The target is an archaeal blue (type 1) copper domain-containing protein.

Target sequence: MLLLASTMIGCIGGDDDTSSETTDDDGETPQSNNVDITGFAFSPETLTISVGDTVTWTNKESATHTATADDGEFDSGNLGNGDTFSHTFTTAGTYTYYCKIHPSMTATIIVE

Starting nanobody, numbered sequentially along the chain: EVQLVESGGGLVQAGGSLRLSCVASGITISGRILAWYRQPPGNERDWVATIDSEGKYYADSVKGRFTVSRDNAKNTLYLQMNSLEPEDTATYYCWDNDEDIWGQGTLVTVSS

Computed backbone of the complex, before any changes:
Amino acid sequence: MLLLASTMIGCIGGDDDTSSETTDDDGETPQSNNVDITGFAFSPETLTISVGDTVTWTNKESATHTATADDGEFDSGNLGNGDTFSHTFTTAGTYTYYCKIHPSMTATIIVE
Amino acid sequence: EVQLVESGGGLVQAGGSLRLSCVASGITISGRILAWYRQPPGNERDWVATIDSEGKYYADSVKGRFTVSRDNAKNTLYLQMNSLEPEDTATYYCWDNDEDIWGQGTLVTVSS
């Protein structure tokens, strides 16, 4: 299918590209502030974000886990399968954290 | 009132074995997330083992030597410690995840 698409894009002819310039793509960098908990690990193990950003953890497996900061900045409590937890970081720094239930699971949020 | 009471600690020679018990009251341990931690003299508390509804998990330093188990009829968590080494000297604590409570600890001293 496609493609033709496109056309609908059809239209080739490139009307898109004439001027769709679009000055609107500022900030279009794809950004994933999500951490998945799967395979007894946090993915990604290191996530870099900006001050003011919110990170969301999602437990993708049946075992219960937590996201618990070493310094006390956040603690999700128990996350069952499919549960989520979000935290907004307002101060730059490096935040290490772990699962209280399975402490070999560790990870880091870097806030710039 | 929820309480966890550890017992079974003592002085043992390297290469020996001990079995620790943690008797729970105020909760029923069946299906719960429970763990053993230890605090070596002058050090922070270290994770040893966890039991949950899906399995048993061990720190690398004890894997193959220690076994966590529970007896639901006696409402008791156990830690079987074999092939003990001086580095295993610590106060051992049991921990309940849901109530976030600790026992008072039982001291294990392994002499060389």

Every structure and outcome here is a computed prediction, not a measurement.

## Round 1: I33Y/D100G

The binder's I33, in CDR1, rests against target T64 and I101, while its D100, in CDR3, grazes target K100. Does predicted binding get worse or better with I33Y/D100G?

Much worse. The variant has no reliable placement on the target. Added bulk or lost charge could be responsible, and the paired swaps cannot be separated.

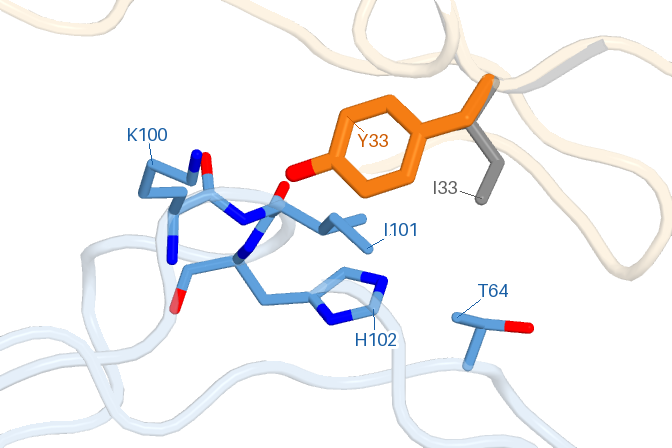
I33Y overlaid on the earlier pose near target T64, K100, I101 and H102, with the old side chain gray, the new one orange and target residues blue. These views use one predicted model apiece and draw its polar contacts as dashes; the text goes by what most predictions agree on, which may be fewer bonds.

## Round 2: I33V

Valine trims one carbon from the binder side chain touching target T64 and I101. Is I33V predicted to be beneficial, detrimental or neutral?

Strongly detrimental. The binding mode becomes uncertain, suggesting that this interface needs isoleucine's full nonpolar reach.

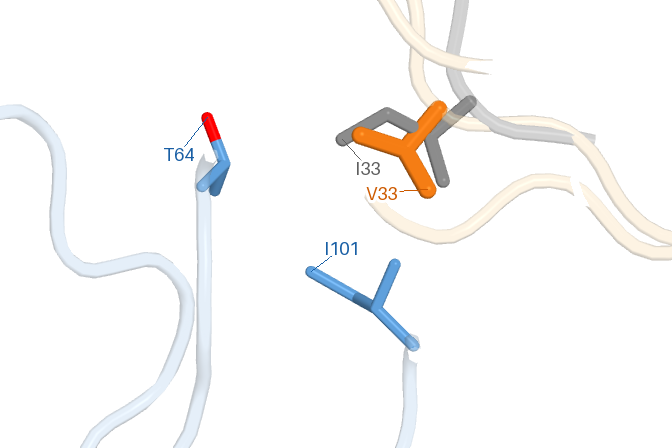
I33V beside target T64 and I101.

## Round 3: T50Y

The binder's T50, in CDR2, hydrogen-bonds to the backbone of target I101. Which way does predicted affinity move with T50Y?

Sharply downward. No dependable complex emerges. Tyrosine keeps a hydroxyl, but its ring may not fit so close to the target's backbone.

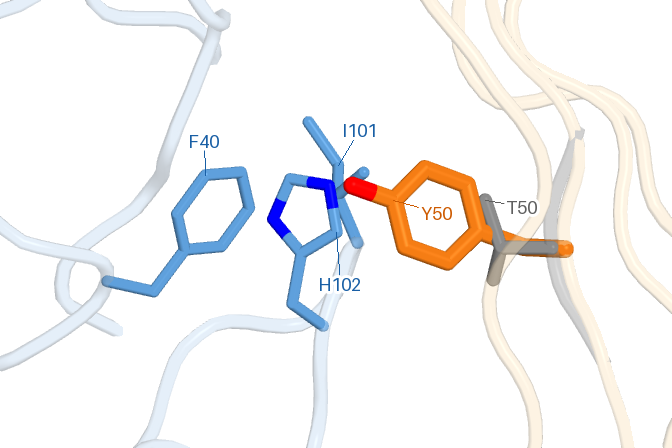
T50Y overlaid on the earlier pose near target F40, I101 and H102.

## Round 4: T50Q/D100N

Amides replace binder T50, bonded to target I101, and binder D100, at the edge of target K100. Is T50Q/D100N a predicted upgrade?

No, a downgrade. The docking is unresolved. Glutamine may be too long, or asparagine may miss aspartate's charge.

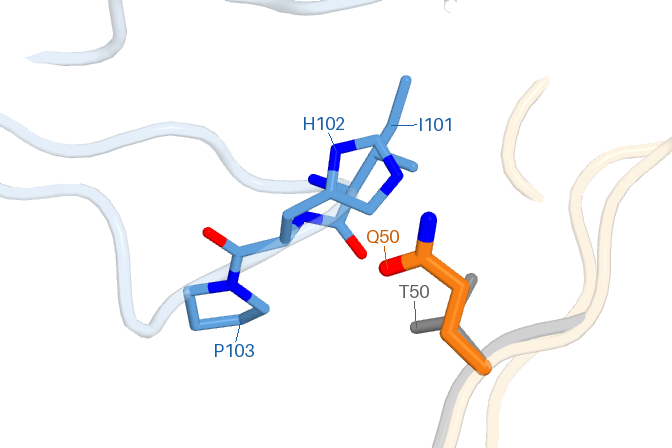
T50Q overlaid on the earlier pose near target I101, H102 and P103.

## Round 5: T50Y/N97L

Binder T50 bonds to target I101. Binder N97, in CDR3, leans on that same residue and hydrogen-bonds to target N78. Does T50Y/N97L compromise predicted binding?

Yes, severely. The nanobody has no settled position. T50Y is already damaging alone, so this says little about leucine except that it offers no rescue.

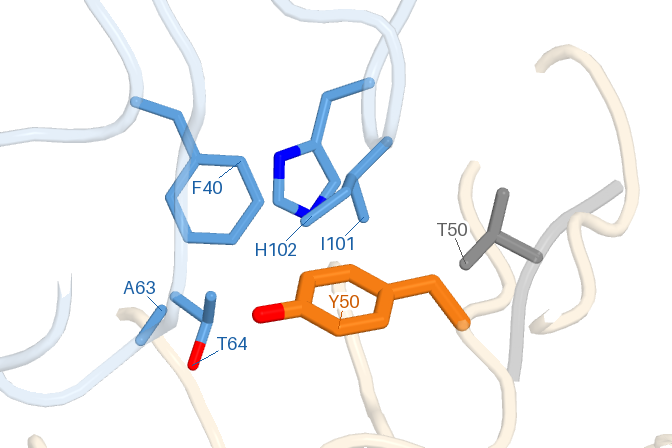
T50Y among target F40, A63, T64, I101 and H102.

## Round 6: D52N

The binder's D52, in CDR2, only brushes target H102. Is binding expected to get worse or better with D52N?

Far worse. No trustworthy arrangement appears. So faint a contact does not explain the loss, but the two side chains are similar in size, which points toward a role for the carboxylate.

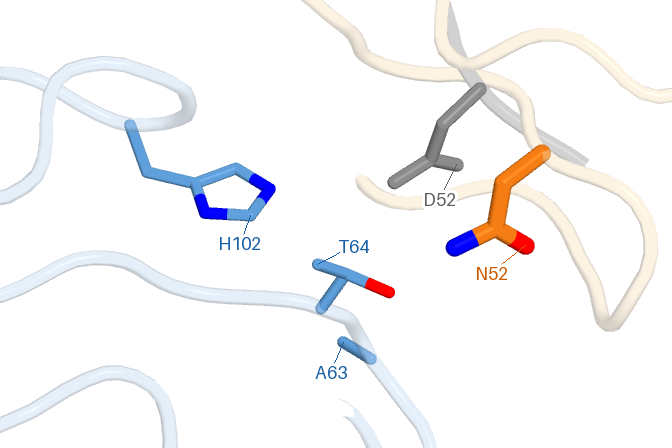
D52N near target A63, T64 and H102.

## Round 7: D100Q

Binder D100 makes only glancing contact with target K100. Is the forecast for D100Q beneficial, detrimental or neutral?

Heavily detrimental. The complex is poorly defined. Aspartate may attract the lysine even without close contact, an attraction that every replacement tried here removes.

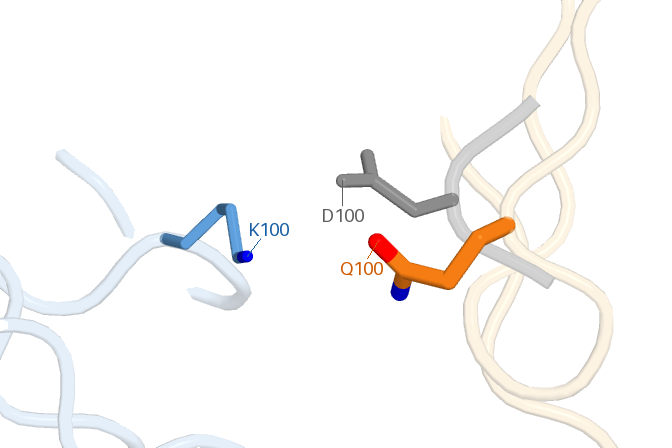
Binder swap D100Q beside target K100.

## Round 8: T50A/D100I

Nonpolar side chains replace the binder's T50 and D100, which meet target I101 and K100 respectively. Where does modelled affinity go with T50A/D100I?

Steeply downward. The pose is again in doubt. A hydroxyl and a charge disappear together, so neither can take sole blame.

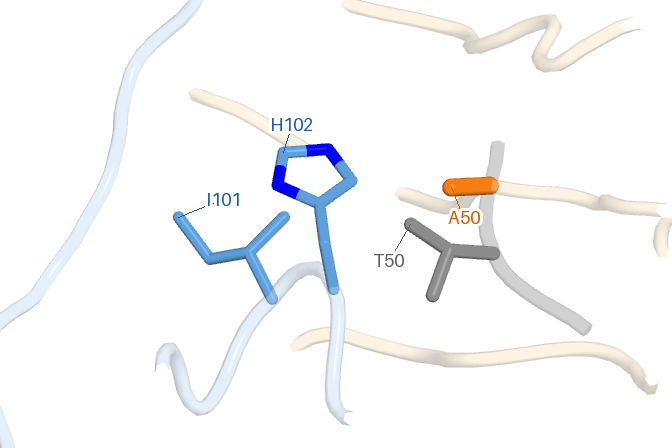
T50A near target I101 and H102.

## Round 9: N97R

Binder N97 hydrogen-bonds to target N78 and touches target I101. Is N97R an upgrade in the predictions?

No, a major downgrade. No convincing fit is found. Arginine can donate hydrogen bonds, but it is probably too long here and brings positive charge near target K100.

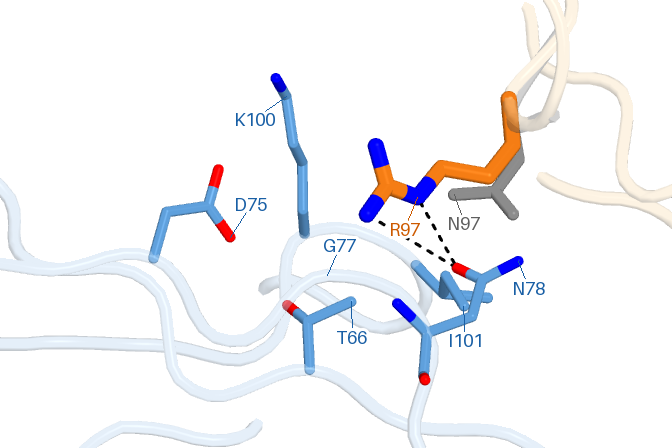
N97R among target T66, D75, G77, N78, K100 and I101.

## Round 10: N97L

Leucine now arrives alone at binder N97, the partner of target N78 and I101. Does N97L compromise computed binding?

Yes, badly. The binder's placement is uncertain. Leucine roughly matches asparagine in size but cannot hydrogen-bond through its side chain, so polarity likely matters. The starting design remains the incumbent.

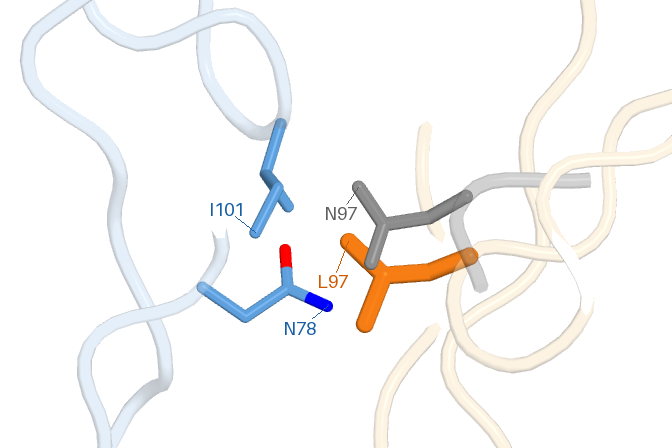
N97L beside target N78 and I101.

## Round 11: E54S

The binder's E54, in CDR2, lies against target S62 and A63, hydrogen-bonding to S62 and to the A63 backbone. Does binding get worse or better with E54S?

Better, by prediction, and the variant becomes the incumbent. S54 touches target S62 and bonds to its backbone.

Other contacts shift too. Binder Y37 moves its backbone bond from target K100 to I101, and binder W47 moves from target P103 to H102. Binder D52 gains a bond to the target's T64 backbone, while binder T50 loses its bond to target I101. The shorter serine plausibly lets the nanobody settle differently.

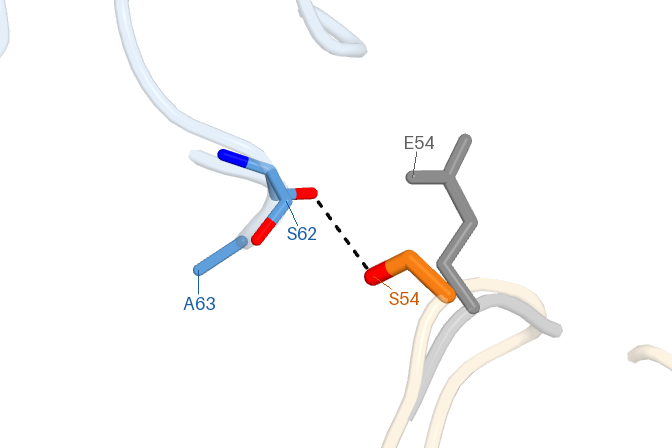
E54S beside target S62 and A63, with the old binder overlaid on the new pose.

## Round 12: S53D

The binder's S53, in CDR2, has no persistent partner on the target. Is S53D predicted to be beneficial, detrimental or neutral?

Detrimental. D53 finds no partner either, yet binder Y37, W47, T50 and D52 all undo their shifts from round 11. The effect seems indirect, perhaps because a charge next to binder D52 disturbs the loop.

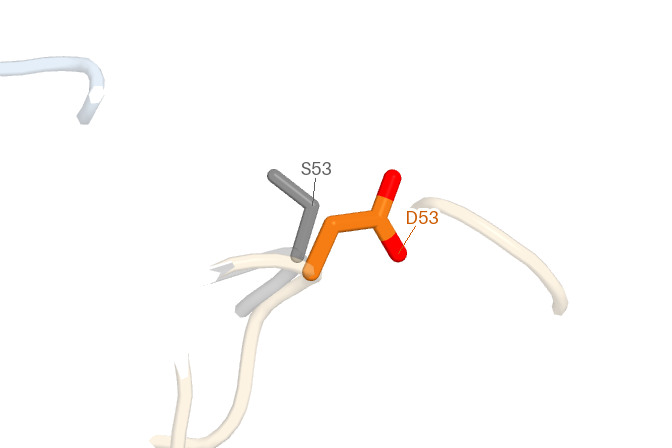
S53D with the old binder overlaid on the new pose and no target residue close enough to draw.

## Round 13: K56P/D98E

In the incumbent, K56 in CDR2 makes no lasting target contact, and D98 in CDR3 just skims target N78. Which direction does predicted affinity take with K56P/D98E?

Upward, and both swaps carry forward. Neither new residue engages the target consistently, so contacts do not explain the gain. Proline might stiffen CDR2, but neither swap is tested alone.

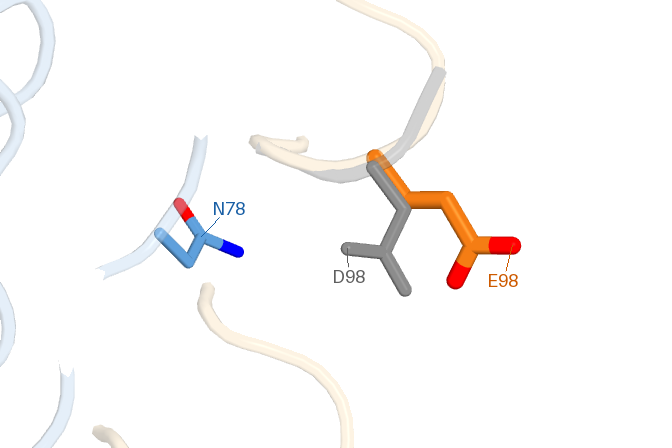
D98E near target N78.

## Round 14: I33L/D52V

Binder I33 now rests on target T64, and binder D52 hydrogen-bonds to that threonine, including its backbone. Is I33L/D52V a modelled upgrade?

No, a steep downgrade. A reliable pose is lost. Valine cannot make aspartate's bonds and leucine branches differently from isoleucine, so either could upset the fit around target T64.

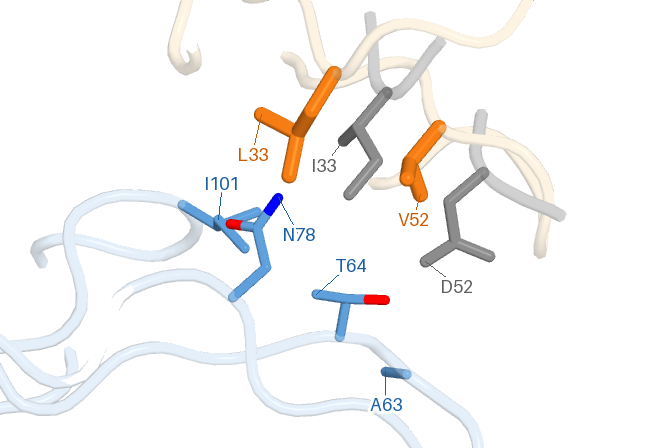
I33L/D52V near target A63, T64, N78 and I101.

## Round 15: D52E

Binder D52 holds target T64 through hydrogen bonds, and glutamate is one carbon longer. Does D52E compromise predicted binding?

It doesn't; it strengthens it greatly, giving a new incumbent. E52 keeps the bonds and also nestles against target A63 and T64. The extra reach probably improves the fit while preserving the carboxylate that asparagine and valine lack.

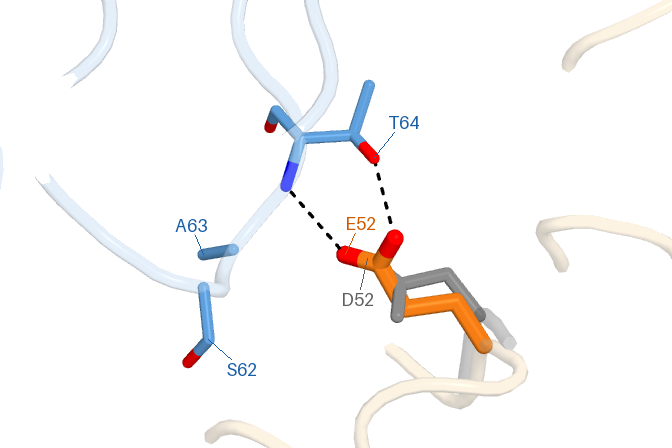
D52E beside target S62, A63 and T64.

## Round 16: I33V/N97S

Binder I33 touches target T64, and binder N97 hydrogen-bonds to target N78. Is binding expected to get worse or better with I33V/N97S?

Worse, so the incumbent stays. V33 and S97 keep those contacts, and binder Y37 gains one with target I101, leaving the decline unexplained. The smaller side chains may fit less snugly. Unlike in round 2, a design with V33 holds a pose, although other residues now differ too.

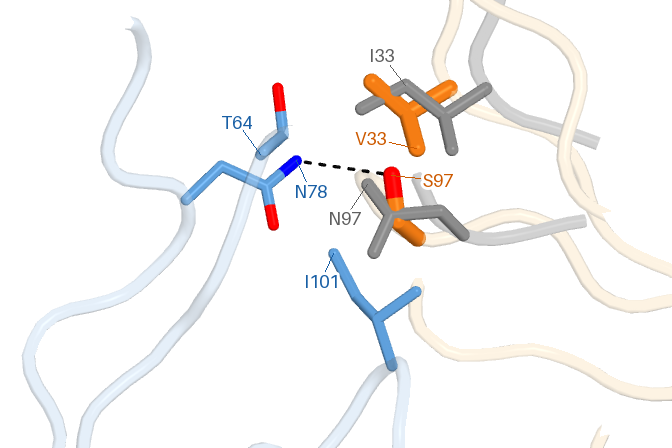
I33V/N97S near target T64, N78 and I101.

## What this target wants

The best design is the round 15 incumbent, carrying D52E/E54S/K56P/D98E. It is predicted to bind far better than the start, with a confidently modelled interface.

Final sequence: EVQLVESGGGLVQAGGSLRLSCVASGITISGRILAWYRQPPGNERDWVATIESSGPYYADSVKGRFTVSRDNAKNTLYLQMNSLEPEDTATYYCWDNEEDIWGQGTLVTVSS

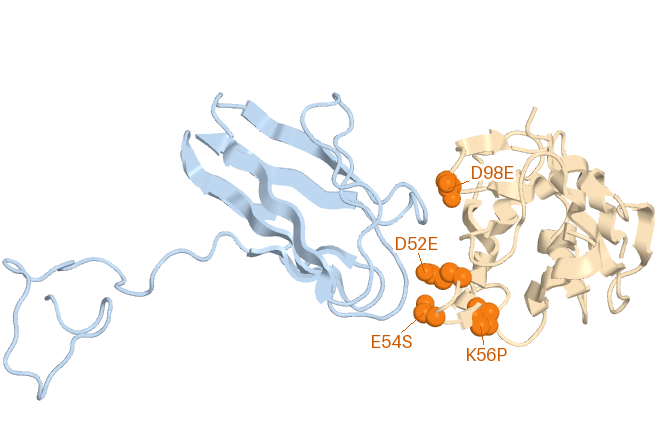
The final complex, with the target pale blue, the binder pale orange and side chains that differ from the start as orange spheres.

The predictions favor a close fit to the target's S62–T64 loop. On the binder, that means glutamate at 52 to bond to target T64, isoleucine at 33 to rest against it, and a small serine at 54 beside target S62. Binder position 97 does best with asparagine, bonded to target N78.

The binder's aromatic residues supply the rest of the modelled interface, though none is varied. Y57 covers target F40, S62 and A63, bonding to the last two. W47 meets target F40 and H102, and W95 meets target I101. Y37 bonds to the target's I101 backbone and touches its P103.

The predictions also favor keeping binder T50 and D100, although the evidence comes from the starting design, and retaining P56 and E98 as a pair. They argue against replacing binder I33, removing the charge at 52 or 100, and placing tyrosine at 50, aspartate at 53, or leucine or arginine at 97.